# A helical minibinder against a Nocardioides polyketide cyclase

A proline lodged in a strand, amid leucine and valine side chains, marks this site on the target, a polyketide cyclase from Nocardioides. The starting binder, 71 residues long, laid two helices across these strands and a neighbouring hydrophobic helix.

Target: MTGADRELRAETTIAAPPEAVWALLSDFARMPEWSPELVTMLPLKPGGLRVGQWYLGLNRRKAVVWPTRSVLAVLEPGRRVAWDTRSSGARWIWELEPDGAGGTRVVHRRPVPERITLLSKVFAPLALGGSVGHADELEAGMQQTCARLKAAAEAG

Starting binder: DPNFDYPALLSQIKDAISTNERLYAIFKRKYDASGKLRYKRILKLLRIAYKTFTSMDKYYYNKYLEFLAAQ

Structure prediction before any mutation:
Amino acid sequence: MTGADRELRAETTIAAPPEAVWALLSDFARMPEWSPELVTMLPLKPGGLRVGQWYLGLNRRKAVVWPTRSVLAVLEPGRRVAWDTRSSGARWIWELEPDGAGGTRVVHRRPVPERITLLSKVFAPLALGGSVGHADELEAGMQQTCARLKAAAEAG
Amino acid sequence: DPNFDYPALLSQIKDAISTNERLYAIFKRKYDASGKLRYKRILKLLRIAYKTFTSMDKYYYNKYLEFLAAQ
């Protein structure tokens, strides 16, 4: 099953207040610390984090590199951020809410894309090998990102 | 798959190559203007991505020819 066929979802509960988790999550220059294949994430326009800001992501796995271009679509400080990756047609969503015990529940999801490109469907299996880009593999990466964000927020 | 849209895929690969070239030009100018090593690293990564996409272009063009011959 390709990553395009179902919603992808990862969740975690972080023992840190929502504002502390948000400070880490919204610092997109640090996104490579959480996302295992991301090498850099650079804004392409002036003005910092804002709806309509474009980002260049440079991704690497072994000897293969691929760029992604994304536009910030939703920004609700302390609660939600989402971006659209134009190279694939995917929307990537982060949602934060208090967990009722002083911590934060974090949901990271990618809904079923309305229009995903053929290139996106074939790139990972061909260029990176085998089952790369299948739904379970992508969700495992999203869960790893959540786990790294959790570790950083809880260490602080 | 007899319904696979090879022309659409090849067009998308060529668009990715063109986008990579435009990004390279942007960061080449930033590097030339500043000398910052982070831009030099970005240019290196974009060259690696370029090789990947041009290899895919060649691979899928050959697959398209095989597909046409099997009709």
């Amino acid at each position: 099953m390709t990553g395009a066929d179902r919603e992808l979802r990862a969740e975690t509960t972080i023992a840190a207040p929502p504002e502390a988790v948000w400070a880490l999550l919204s610092d997109f220059a640090r996104m490579p610390e959480w996302s295992p294949e991301l090498v850099t994430m650079l804004p392409l326009k002036p003005g910092g984090l804002r709806v309509g800001q474009w980002y260049l992501g440079l991704n690497r796995r072994k000897a293969v590199v691929w760029p992604t271009r994304s536009v910030l679509a939703v920004l609700e400080p302390g609660r939600r951020v989402a971006w659209d990756t134009r190279s694939s047609g995917a929307r990537w969503i982060w949602e934060l809410e208090p967990d009722g015990a002083g911590g934060t529940r974090v949901v990271h999801r990618r809904p079923v894309p309305e229009r995903i490109t053929l290139l996106s469907k074939v790139f990972a299996p061909l260029a990176l090998g085998g089952s790369v880009g299948h739904a379970d593999e992508l969700e495992a990466g999203m869960q790893q990102t959540c786990a790294r964000l959790k570790a950083a927020a809880e260490a602080g | 798959d007899p319904n696979f849209d090879y022309p659409a895929l090849l067009s998308q690969i060529k668009d990715a190559i063109s986008t990579n070239e435009r990004l390279y030009a942007i960061f080449k100018r930033k590097y030339d203007a500043s000398g910052k090593l982070r831009y030099k690293r970005i240019l290196k990564l974009l060259r690696i991505a370029y090789k990947t996409f041009t290899s895919m272009d060649k691979y899928y063009y050959n697959k398209y020819l095989e597909f046409l011959a099997a009709q």

Every structure and binding outcome here was computed by a model, and none was measured. Each step made changes to the working design, the best binder up to that point.

## The strands and the adjoining helix

Step 1 made I48F and T52E in binder helix 2, where I48 had rested on target V65 and T52 on target F123. Predicted binding was much weaker. The binder could not be reliably placed, perhaps because a carboxylate suited this nonpolar surface poorly, or because the ring was too large.

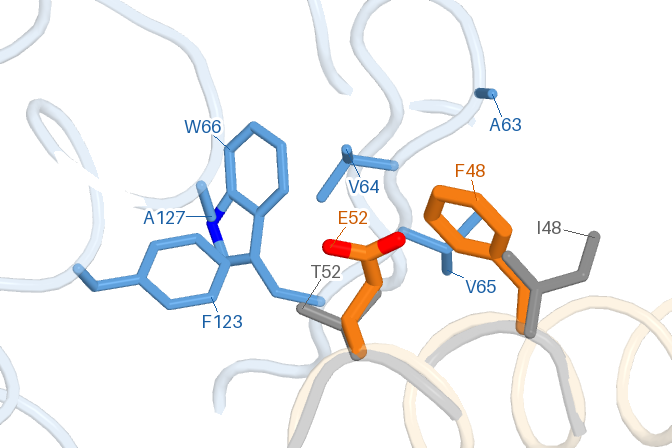
I48F and T52E overlaid on the earlier pose near target V65 and F123, with old side chains gray, new ones orange and target residues blue. Here and below, any dashes link polar atoms that lie close in one sampled model; the description keeps to bonds found in a majority of the models.

Step 2 made A8L and F27Q in helix 1. A8 had grazed target L118, while F27 covered target L42 and L56. The pair made a far poorer predicted binder. Neither new residue held a contact, and the binder shifted, pulling its T19 and L23 off their partners. Losing the ring probably loosened this end.

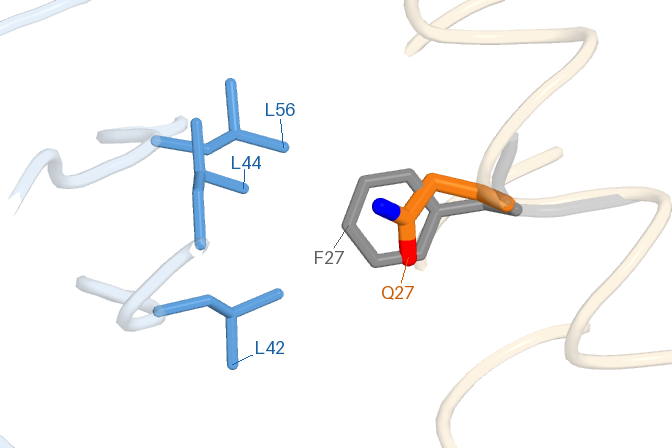
F27Q beside target L42, L44 and L56.

Step 3 tried L9W and A49V; L9 had nestled among target L118, L119 and V122, and A49 against target V65. Modelled binding dropped sharply. No dependable pose emerged, and either enlargement may have overfilled a close fit.

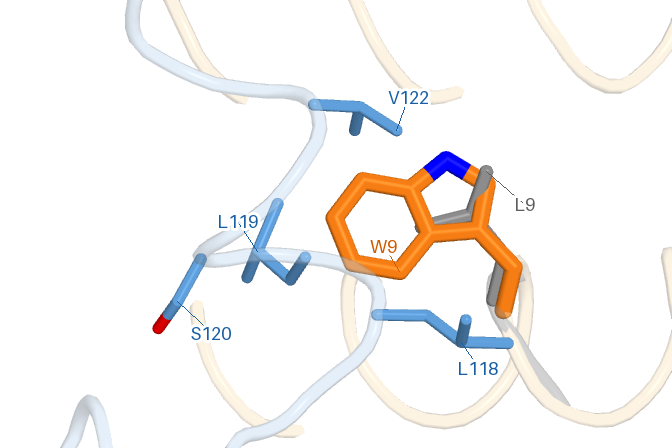
L9W overlaid on the earlier pose, with target L118, L119 and V122.

Step 4 brought T19K and N20F, where T19 had leaned on target R69 and N20 had brushed target P67. The changes badly impaired predicted binding. In a shifted pose, F20 reached target P67 and R69, but K19 also lay beside that arginine, suggesting charge repulsion.

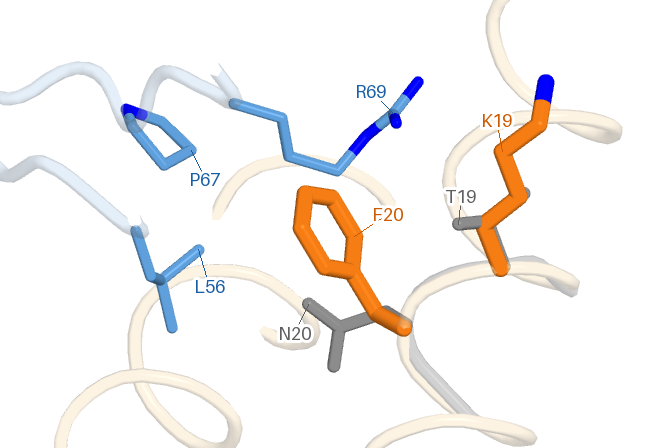
T19K and N20F near target P67 and R69, with the old binder overlaid on the new pose.

Step 5 made I48W and A49I, both at residues touching target V65. Binding was predicted to be far weaker. I49 met target V65 and P67, but W48 made only glancing contact, and binder T52 lost target F123. The added bulk may have propped helix 2 away.

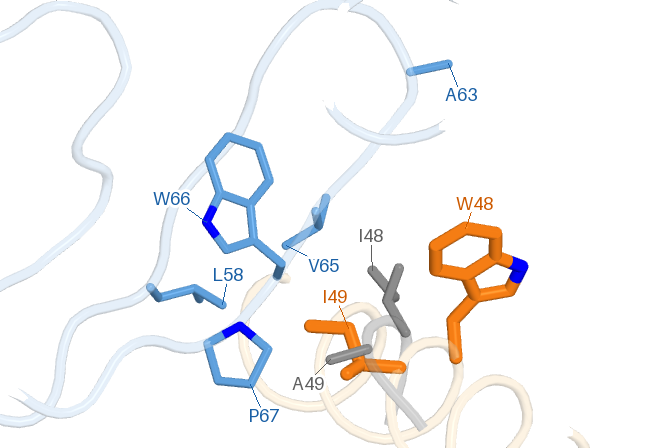
I48W and A49I beside target A63, V65 and P67.

## Around target T40, L42 and L56

Step 6 made L23F and F27Y; both old residues had touched target L56, and F27 also target L42. The result was a better predicted binder, which became the working design. F23 spread over target T40, L42, L56, G57 and L58, while Y27 kept target L42 and hydrogen-bonded to target T40. Binder D15 also gained a salt bridge to target R69. The broader packing, the polar contacts or both could have helped.

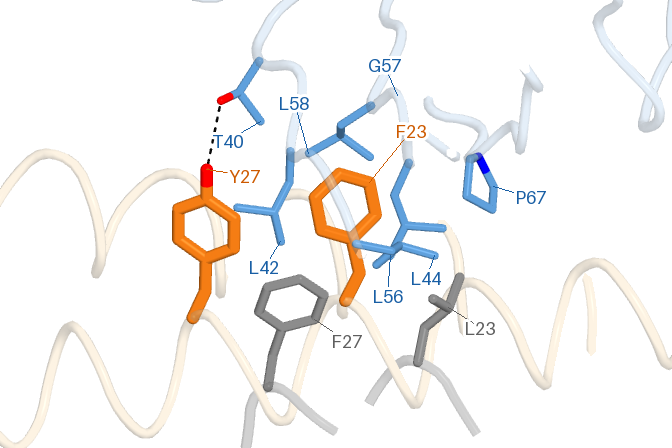
L23F and F27Y with target T40, L42, L56 and L58.

Step 7 tried I26L and A49V, at residues lying against target L42 and V65 respectively. Computed binding fell steeply. L26 held no contact, V49 moved onto target P67, and binder I48 lost target V65. Even modest alterations of shape seemed to matter here.

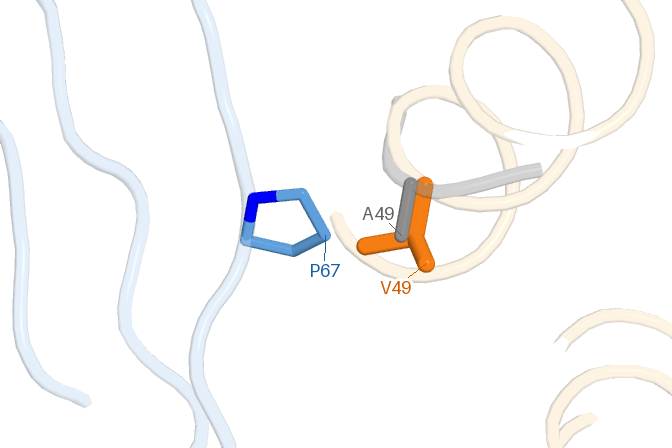
A49V near target P67, with the old binder overlaid on the new pose.

Step 8 combined Q12L and F23V. Q12 had hydrogen-bonded to the backbone of target L118 and L119, and F23 had spanned the strands. The combination severely impaired predicted binding. No convincing pose remained, plausibly because leucine cannot make those hydrogen bonds and valine has little reach.

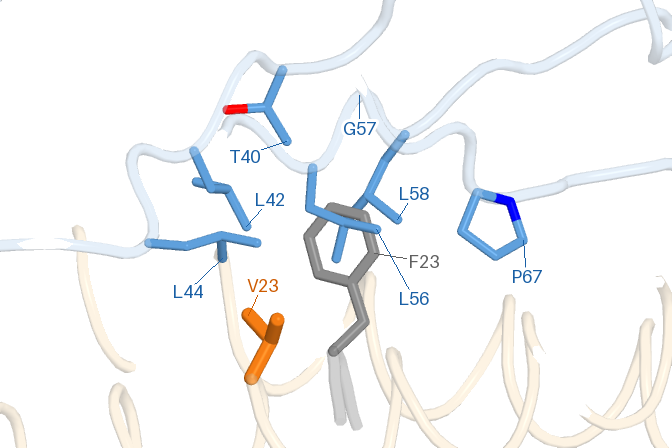
F23V with target T40, L42, L56 and L58.

Step 9 made R22I and Y27F. R22 had skimmed target L44 and L56, and Y27 had bonded to target T40. Predicted binding was about the same, so neither change was kept. F27 still covered target T40 and L42, I22 met target L56, and binder D15 paired with target R86. These gains may have offset the missing hydrogen bond, or it mattered little.

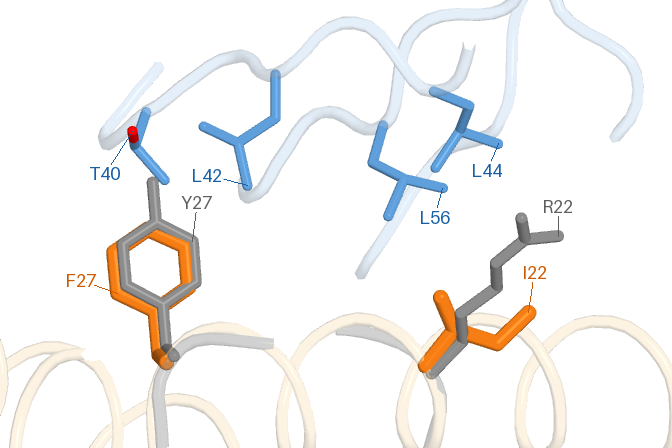
R22I and Y27F beside target T40, L42, L44 and L56.

## Across the middle of the site

Step 10 made I13P and N20G, at residues only lightly touching target L119 and P67 respectively. The variant was a much poorer binder in the model. It found no reliable placement, probably because proline and glycine both destabilize helices.

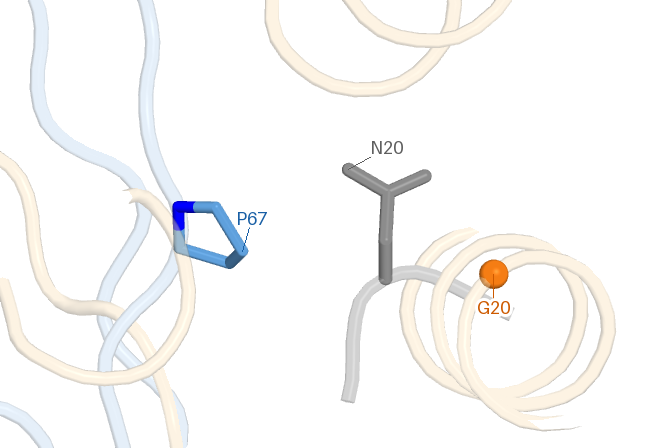
N20G overlaid on the earlier pose, beside target P67.

Step 11 tried F23L and Y59K. F23 had covered the patch around target L56, while Y59 by then had no lasting contact. Modelled binding rose, and both changes were carried forward. The restored L23 touched only target L56, which binder T19 and R22 now also engaged; K59 stayed free. Leucine may have let its neighbours settle closer, but the contacts do not say which change helped.

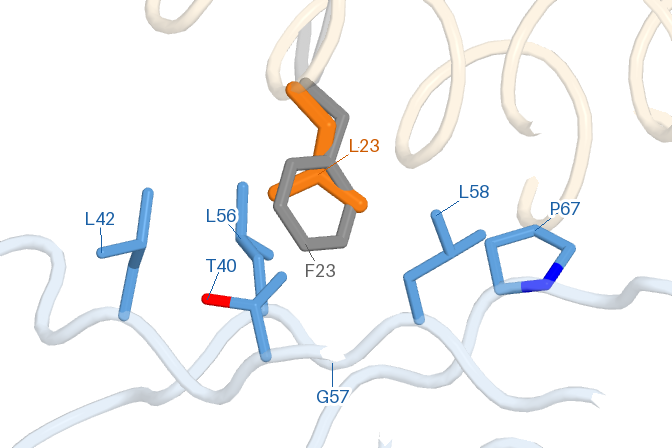
F23L with target T40, L42, L56 and L58.

Step 12 brought A49H and Y60L, at residues resting on target V65 and V122 respectively. Predicted binding suffered greatly. The binder took a different pose, with L60 still on target V122 and H49 touching target L56 and P67 and bonding to the target G57 backbone. Histidine probably did not fit alanine's space.

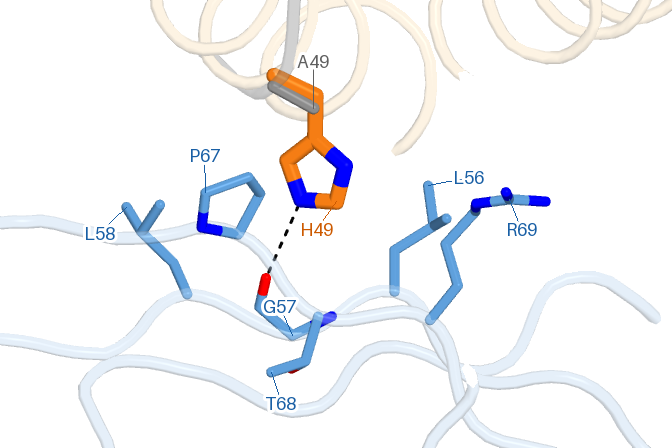
A49H near target L56, G57 and P67, with the old binder overlaid on the new pose.

## From target R69 to T40

Step 13 made D15E and Y27I. D15 had formed the salt bridge to target R69, and Y27 had covered target T40 and L42. Expected binding was much weaker. E15 held no contact, I27 moved to target L56, and binder R22 came close to target R69. Keeping the negative charge was apparently not enough to keep the bridge.

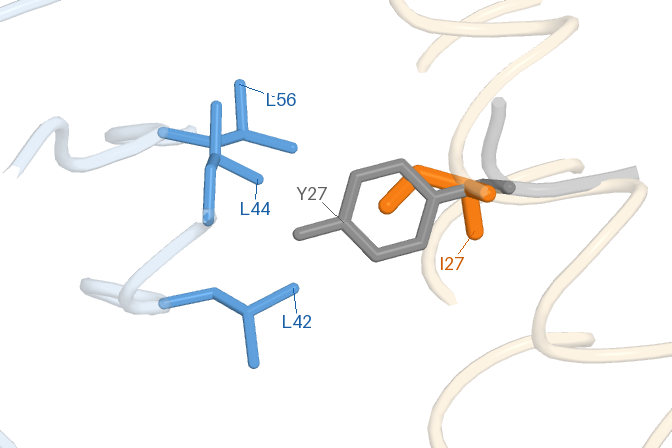
Y27I near target L42, L44 and L56, with the old binder overlaid on the new pose.

Step 14 made D15Y and Y27Q, replacing the same partners of target R69, T40 and L42. This gave a far poorer predicted binder. Its pose was unresolved, consistent with losing the acid and the ring at position 27 together.

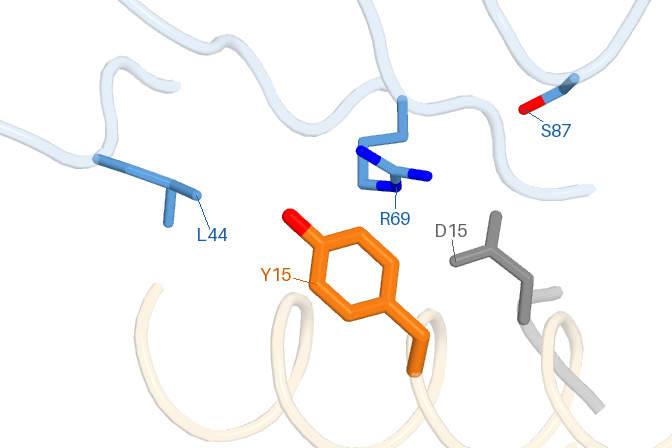
D15Y overlaid on the earlier pose, with target L44, R69 and S87.

Step 15 tried D15P and N20S, where D15 had paired with target R69 and N20 had grazed target P67. Computed binding dropped heavily. The model could not settle on a pose; proline removed the charge and probably distorted helix 1.

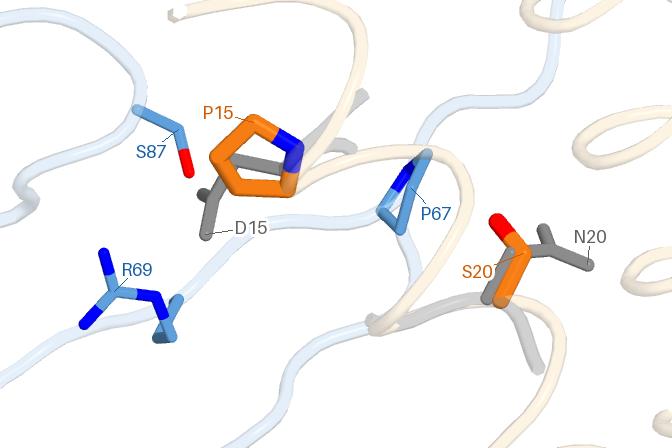
D15P and N20S overlaid on the earlier pose, near target P67 and R69.

## The hydrophobic patches and their rim

Step 16 combined R22I and S34G. R22 had been lying on target L44 and L56, while S34 had no regular partner. The pair strongly impaired predicted binding, leaving no trustworthy pose. R22I had been tolerated in step 9, so either glycine weakened the helix or the arginine mattered more now that it lay closer.

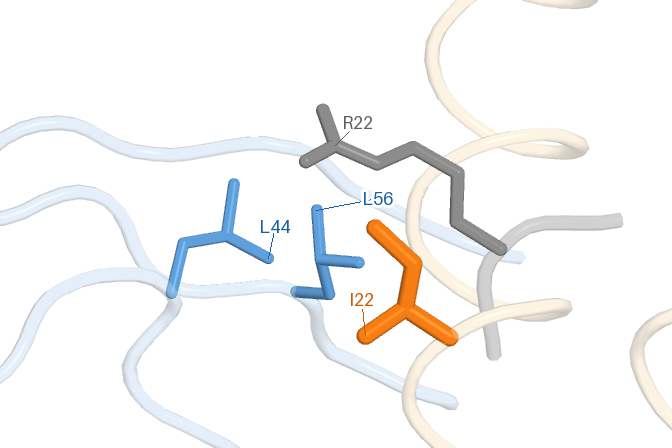
R22I overlaid on the earlier pose, beside target L44 and L56.

Step 17 made L23S and F53S. L23 had touched target L56, and F53 had bridged target W66, P67, L119 and F123. Predicted binding was far weaker. The binder shifted, S53 held nothing, and S23 bonded to target R69, which lost its salt bridge. A small polar contact presumably could not replace so much nonpolar packing.

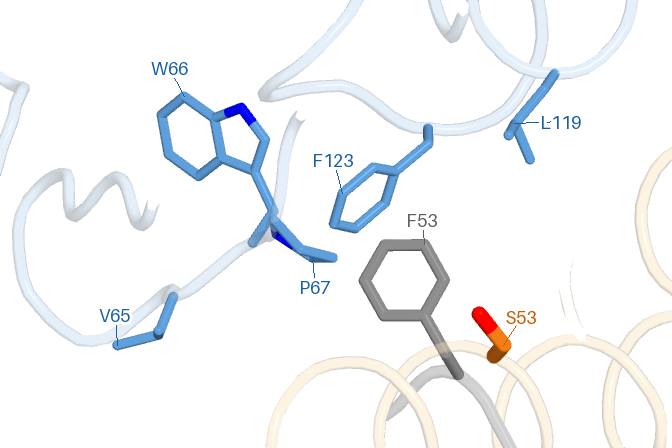
F53S with target W66, P67, L119 and F123.

Step 18 made L9R and Y27F; L9 had sat among target L118, L119 and V122, and Y27 on target T40 and L42. The model rated this a much poorer binder and could not place it securely. Since Y27F had been tolerated earlier, charge in the hydrophobic patch was the likelier cause.

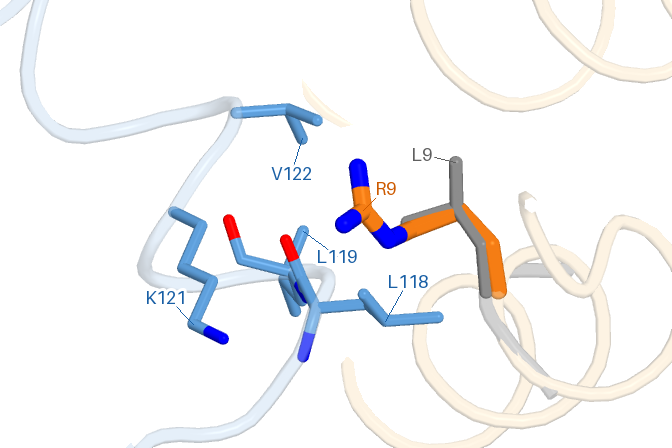
L9R overlaid on the earlier pose, with target L118, L119, K121 and V122.

Step 19 tried T19I and Y27F. T19 had touched target L56 and P67, and Y27 had bonded to target T40. Modelled binding held roughly steady, and the working design stayed as it was. I19 additionally reached target T68 and R69, while F27 kept the ring contacts without the hydrogen bond. The two effects may have been small or have cancelled.

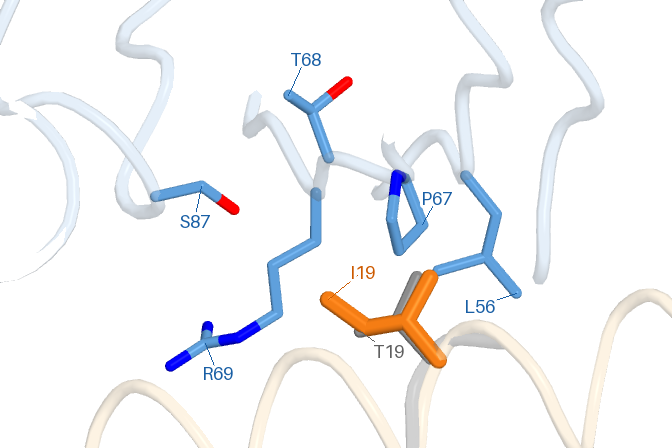
T19I beside target L56, P67, T68 and R69.

## The whole interface

The best design came from step 11 and was predicted to bind far better than the start. With position 23 back at leucine, it differed only by F27Y and Y59K.

Final binder: DPNFDYPALLSQIKDAISTNERLYAIYKRKYDASGKLRYKRILKLLRIAYKTFTSMDKKYYNKYLEFLAAQ

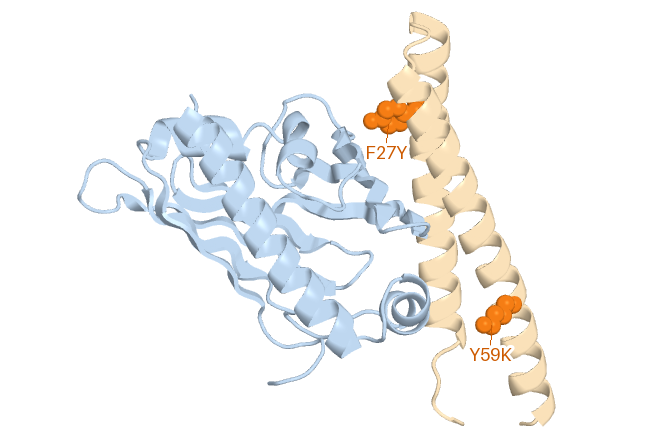
The final complex, with the target pale blue, the binder pale orange and side chains that differ from the start as orange spheres.

The predictions favored a closely fitted hydrophobic face, although changes came in pairs, so each position's preference remains an inference. Binder L9 covered target L118, L119 and V122, and binder F53 linked the target's helix to its W66 and P67. Over the strands, binder position 23 suited leucine or phenylalanine, and position 27 an aromatic ring. Tyrosine there added a hydrogen bond to target T40, though phenylalanine could do about as well. Opposite target V65, the favored binder residues were isoleucine at 48 and a small alanine at 49.

The favored designs also kept polar anchors: binder Q12 on the backbone of target L118 and L119, and binder D15 against target R69. The predictions argued against extra bulk at binder positions 9, 48 and 49, charged or small polar residues on the hydrophobic face, positive charge beside target R69, and proline or glycine in helix 1.